Mutations in a minibinder designed against Anaeromyxobacter acylphosphatase

The target was acylphosphatase from Anaeromyxobacter sp.

Target sequence: MAELARAHILVSGEVQGVSFRAAAVDEARRLGVRGWVRNVADGRVEAEAEGERAKVEALVRWCGRGPPAARVADVQVSWGAYGGDLGPFSVRH

Starting minibinder sequence: PVSEAEARRALERLRRLYPGAEASMRREGAAWRFEVAEYEYLLQEADPSSPYDTTVTIRPRPR

This is the structural model for those sequences.
């Protein structure tokens, strides 16, 4: 059984209004990662993700690039224990 | 502070994530900095008040 993990992710840069959330949902579902993504009022994109550690790490790597129109300045990831309480990866408001 | 053993495990994960890329790590106070591919990573303990263990900040490497 692969190691399970949970991550809280904050993406800074030119990341809103560039289809970041839709692309993140597509990528997370491809990876089999559960959780959610949303825009926050300060201009960042916020996500919470859990699943196999390697798959969550892959999602974080993807966030460093984002969709073609995004210009990511940094990604802050906080790692913790798998909760098992996140649903299929989707946009949250 | 993040231990050297913990930092080495993080480096191993980064090497798997970026196969074939050169990777380096160095201690930076209580934290660890990695350079892998086009990115630099700063690994630190998470805020004690938070439910998380570690925080990683990922930025494009300076040119």

All structures were computer models, and all effects on binding were predicted from them rather than measured.

The first candidate carried threonine in place of Val56, a residue of the binder's fourth strand whose backbone hydrogen-bonded to that of target Val77. It was predicted to bind far more loosely than the starting design, which remained the template, meaning the best design so far and the basis of the next candidate. Thr56 kept the backbone pairing, so the contacts did not explain the loss.

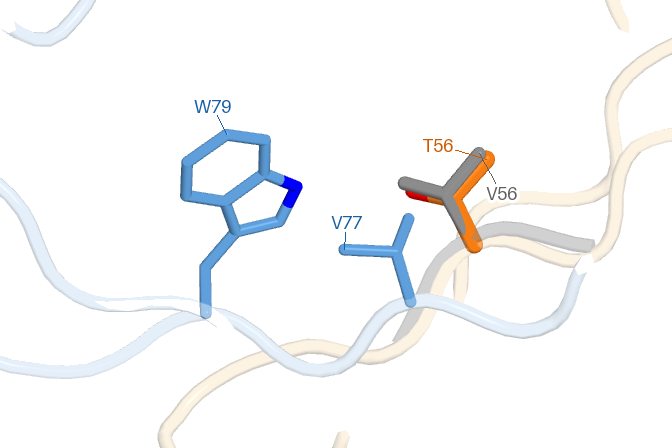
Threonine in place of binder Val56 near target Val77 and Trp79, with the old side chain gray, the new one orange and target residues blue. The close-ups each come from a single predicted structure, whose polar contacts are dashed; the text counts only contacts that most of the models share.

The next candidate combined glycine in place of Ala37, a loop residue without lasting target contact, with tyrosine in place of Thr55, which lay against target Gln76 and hydrogen-bonded to Ser78. Set against the template, its computed binding was far inferior. No reliable bound arrangement emerged. A more flexible loop or an oversized ring on the fourth strand could have been responsible.

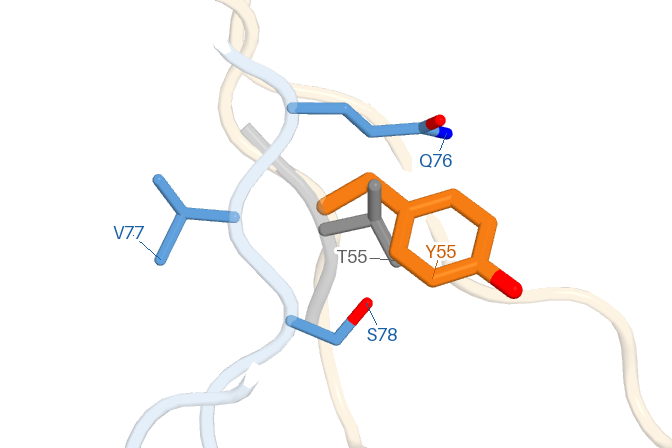
Tyrosine in place of binder Thr55, with target Gln76, Val77 and Ser78.

Tryptophan was then put in place of both Thr57, which grazed target Val75 and Gln76, and Ile58, which met Val75 through both backbone pairing and packing. The variant showed greatly reduced predicted binding and could not be placed on the target with confidence. Adjacent bulky rings may have kept the fourth strand from approaching closely enough to pair.

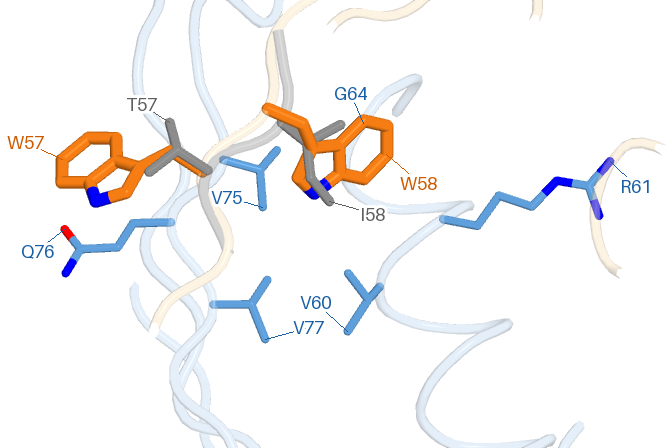
Tryptophans in place of binder Thr57 and Ile58, with target Val60, Arg61, Gly64 and Val75 to Val77.

Isoleucine in place of Thr55 changed the side chain that met target Gln76 and Ser78. Engagement with the target was predicted to strengthen, and this candidate became the template. Ile55 still rested on Gln76 but could not hydrogen-bond to Ser78. Elsewhere, binder Arg13 stopped packing against target Arg53, and binder Tyr52 lost its hydrogen bond to target Glu48. A nonpolar, beta-branched residue, well suited to a strand, may have been worth more here than the hydroxyl.

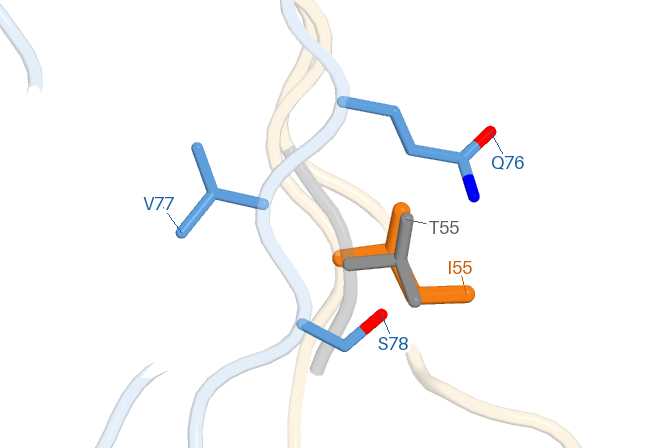
Isoleucine in place of binder Thr55, with target Gln76, Val77 and Ser78.

On the Ile55 template, threonine was again placed at Val56, the backbone partner of target Val77. This candidate was predicted to bind about as tightly as the template and was not carried forward. Thr56 preserved the pairing and added a hydrogen bond to target Trp79, which perhaps only repaid the cost of drawing a hydroxyl away from water.

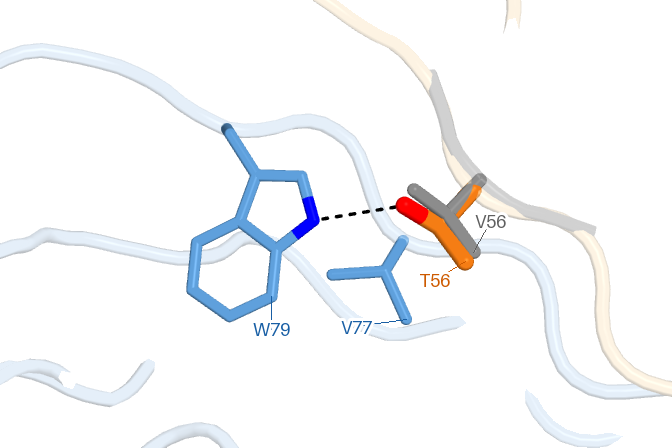
Threonine in place of binder Val56, with target Val77 and Trp79.

Another candidate had arginine in place of Tyr39 and phenylalanine in place of Asp53. Tyr39, on the third strand, lay against target Gly64 and hydrogen-bonded to its backbone, while Asp53, on the fourth, paired with the backbone of target Trp79. Compared with the template, modelled binding was far poorer. The complex was too uncertain for contacts to be assigned, and neither mutation could be singled out.

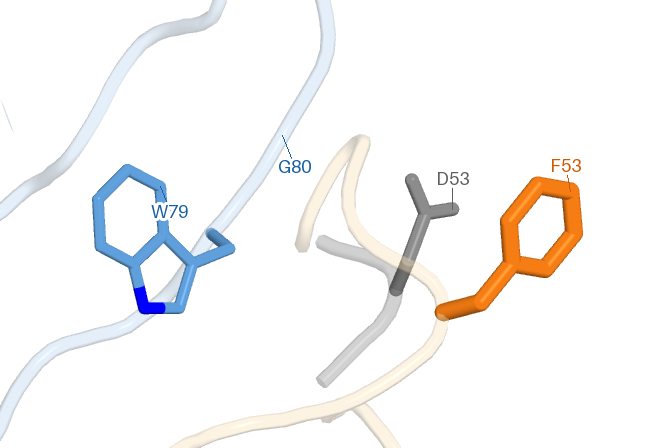
Phenylalanine in place of binder Asp53, overlaid on the template's pose, with target Trp79 and Gly80.

Glutamate in place of Tyr39 exchanged the ring at Gly64, in a target helix, for a shorter, charged group. The variant showed reduced predicted binding. Glu39 made no persistent contact, binder Leu17 drew away from target Glu57 and Ala58, and binder Tyr18 left target Arg61. Meanwhile binder Pro60 settled against target Gly64 and Val72, and the bond from Tyr52 to target Glu48 returned. Glycine leaves a flat patch on a helix, and a ring covering it may have helped set the binder's orientation.

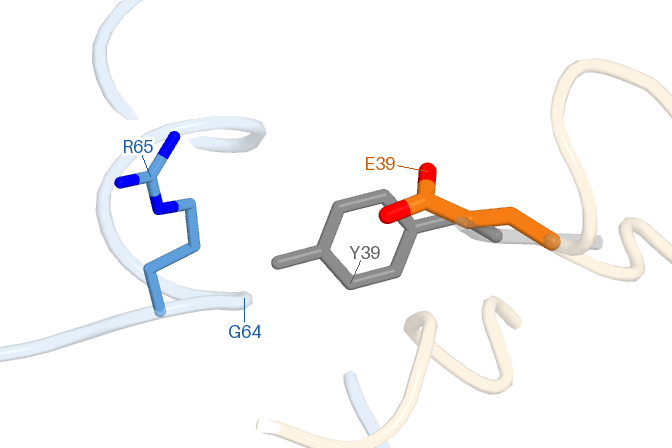
Glutamate in place of binder Tyr39, with target Gly64 and Arg65.

Threonine in place of Asp53, the backbone partner of target Trp79, came together with methionine in place of Ile55, which rested on target Gln76. Engagement was expected to remain about steady, and the template was kept. Thr53 maintained the pairing, and Tyr52 bonded to target Glu48, whereas Met55 only brushed target Val77 and Ser78. Small gains and losses may have cancelled.

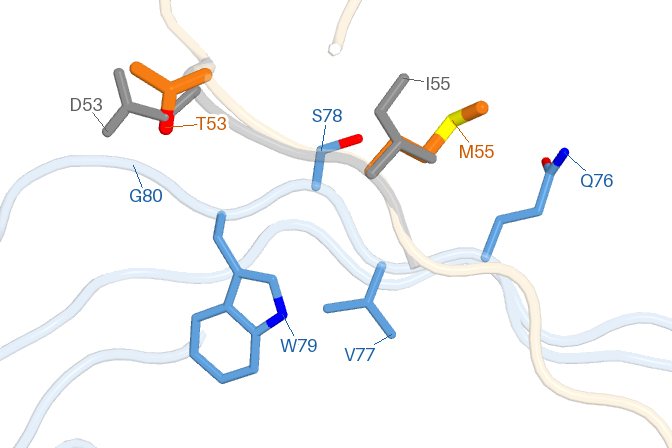
Threonine in place of binder Asp53 and methionine in place of Ile55, with target Gln76 to Gly80.

Valine was next introduced in place of both Ala23, a loop residue with no stable target contact, and Ile55, the neighbor of target Gln76. This candidate was predicted to bind more tightly and became the template, carrying both mutations forward. Val55 lay against both Gln76 and Ser78 of the target, while Val23 stayed out of the interface. The compact valine plausibly fitted these neighbors better, although an indirect contribution from Val23 could not be excluded.

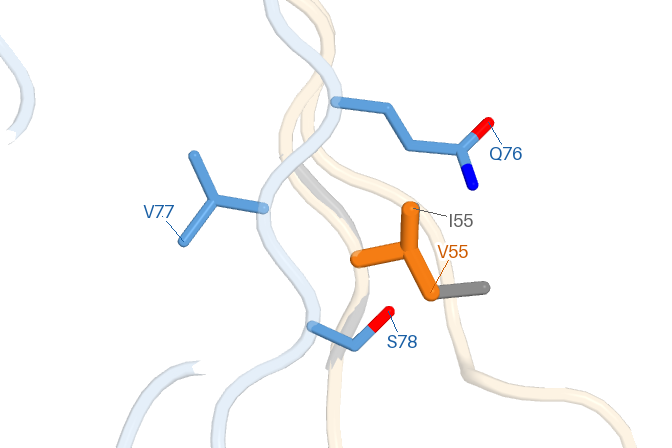
Valine in place of binder Ile55, with target Gln76, Val77 and Ser78.

The following candidate had threonine in place of Val56 and valine in place of Ile58, residues paired with target Val77 and Val75, respectively. Set against the new template, its computed binding was inferior. Both pairings survived and Thr56 hydrogen-bonded to target Trp79, but side-chain packing was lost between position 58 and target Val75, and between binder Arg13 and target Glu57. Each mutation removed nonpolar surface, so this candidate alone could not distinguish their effects.

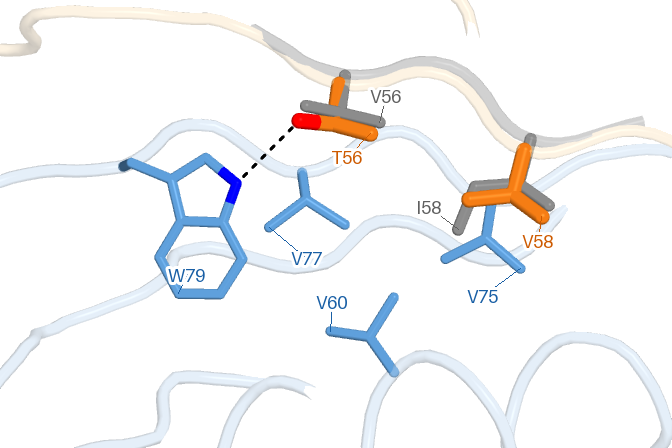
Threonine in place of binder Val56 and valine in place of Ile58, with target Val60, Val75, Val77 and Trp79.

Valine in place of Ile58 was also examined alone, shortening the side chain that touched target Val75. The variant showed essentially unchanged predicted binding and was not adopted. Val58 kept the backbone pairing without the packing. That packing therefore seemed dispensable, which pointed to Thr56, alone or in combination, as the liability in the preceding candidate.

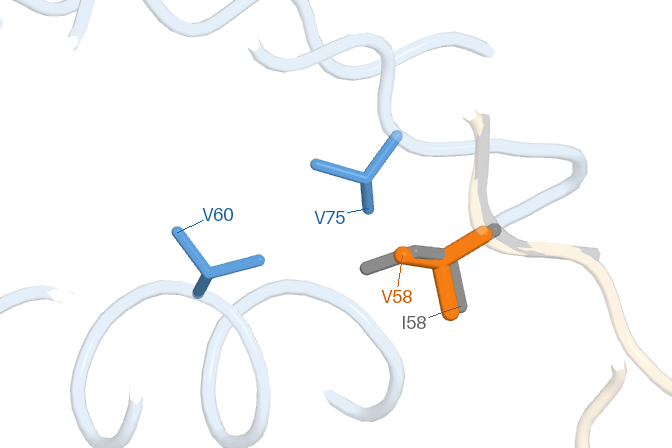
Valine in place of binder Ile58, with target Val60 and Val75.

Glutamate in place of Asp53 lengthened the acidic residue paired with target Trp79. Engagement was predicted to hold roughly level, and the template stood. Glu53 made the same backbone bond, and Tyr52 gained its hydrogen bond to target Glu48. Because position 53 bound through its main chain, a similar side chain probably made little difference.

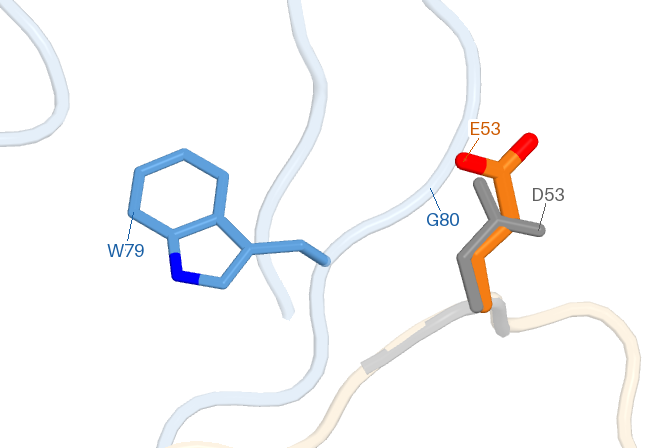
Glutamate in place of binder Asp53, with target Trp79 and Gly80.

Leucine was put in place of Arg13 in the binder's first helix. The arginine formed salt bridges with target Glu3 and Glu57 and lay against Glu57 and the like-charged Arg53. This candidate was predicted to bind far more loosely, and it yielded no dependable model of the complex. Leucine cannot form salt bridges, and these presumably outweighed any repulsion from Arg53.

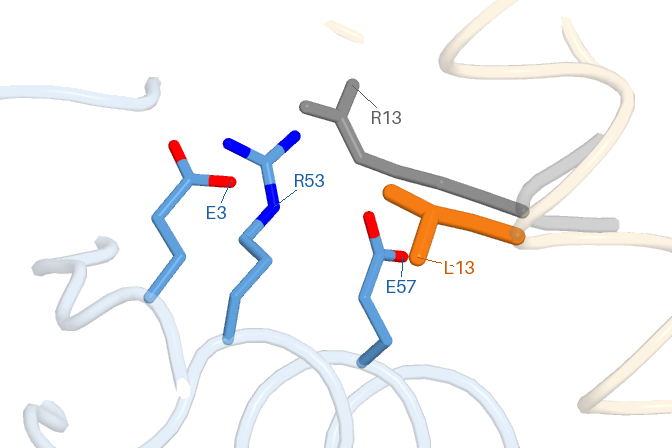
Leucine in place of binder Arg13, with target Glu3, Arg53 and Glu57.

Phenylalanine in place of Ile58 brought an aromatic ring to the position beside target Val75. Relative to the template, modelled binding was weaker. Phe58 retained the Val75 contacts and reached target Val60 and Gly64, and Tyr52 bonded to target Glu48. However, binder Tyr39 no longer packed against Gly64, nor binder Leu17 against target Ala58. The ring seemed to win its contacts by displacing other parts of the binder from the target helix.

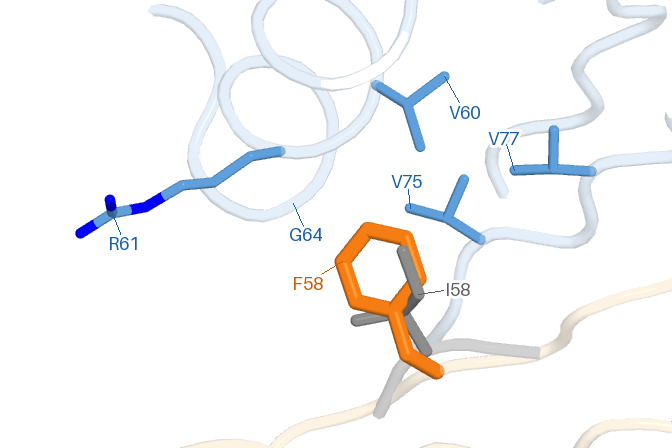
Phenylalanine in place of binder Ile58, with target Val60, Arg61, Gly64, Val75 and Val77.

Alanine in place of Asp47, a loop residue lacking regular target contact, was combined with threonine in place of Val56, opposite target Val77. The variant showed reduced predicted binding. Ala47 stayed clear of the target, and Thr56 kept its pairing and again bonded to target Trp79. The contacts gave no evident cause, and although the result resembled most other Thr56 candidates, the loop mutation might also have contributed.

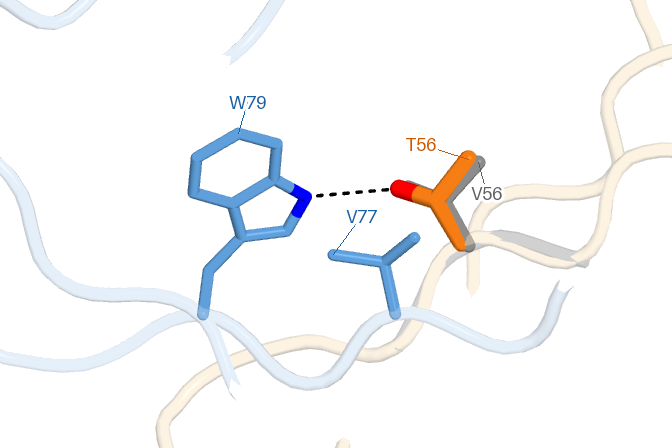
Threonine in place of binder Val56, beside target Val77 and Trp79.

Threonine in place of Tyr39, which lay over target Gly64, was paired with isoleucine in place of Val55, which touched target Gln76 and Ser78. Engagement was predicted to fade sharply. Ile55 kept both neighbors, but Thr39 made no sustained contact. Binder Arg13 and Leu17 lost packing against target Glu57, and Leu17 also left Ala58, while binder Pro60 moved onto target Gly64 and Val72 and Tyr52 bonded to target Glu48. The similar shift with Glu39 suggested that losing the ring mattered, though Ile55 may have added to the decline.

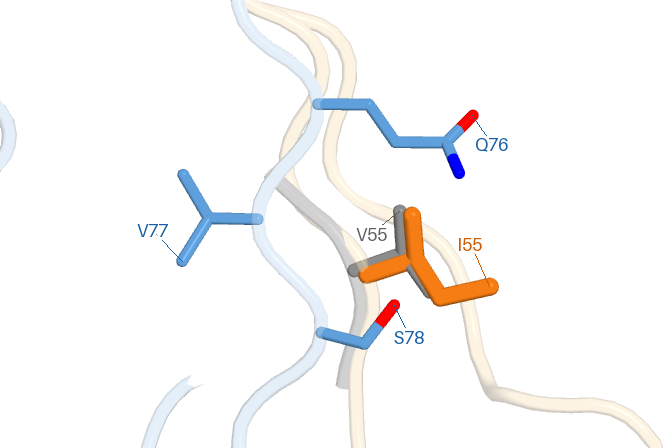
Isoleucine in place of binder Val55, with target Gln76, Val77 and Ser78.

The best design overall carried valine in place of both Ala23 and Thr55. It was predicted to bind far better than the starting design, and its interface was modelled with confidence.

Final minibinder sequence: PVSEAEARRALERLRRLYPGAEVSMRREGAAWRFEVAEYEYLLQEADPSSPYDTVVTIRPRPR

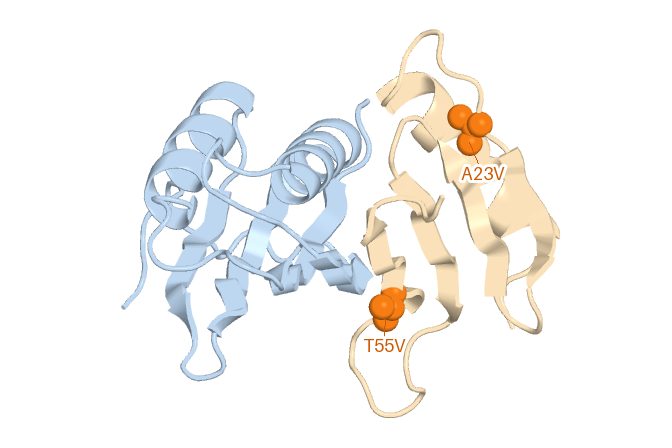
The final complex, with the target pale blue, the binder pale orange and the side chains that differ from the start as orange spheres.

Taken together, the predictions favored a binder whose fourth strand paired with target Val75, Val77 and Trp79 through the backbones of residues 53, 54, 56 and 58. They favored a compact, nonpolar, branched side chain at 55, valine at 56, and isoleucine or valine at 58, while position 53 accepted glutamate and, alongside another mutation, threonine. Beyond the strand, they favored arginine at 13 for target Glu3 and Glu57, and tyrosine at 39 over target Gly64. The remaining contacts were never varied: binder Leu17 and Tyr18 on the target helix, Tyr52 against target His8, Ser78 and Trp79, and Arg59 in a salt bridge with target Asp74.

The predictions argued against replacing Arg13 with a nonpolar residue, Tyr39 with a shorter polar one, or Val56 with threonine. Every candidate that added an aromatic residue to the fourth strand also fared worse, although only Phe58 was examined alone. Extra side-chain hydrogen bonds to target Trp79 or Glu48 never accompanied a predicted gain, so the models appeared to reward a snug strand that left the helix contacts in place.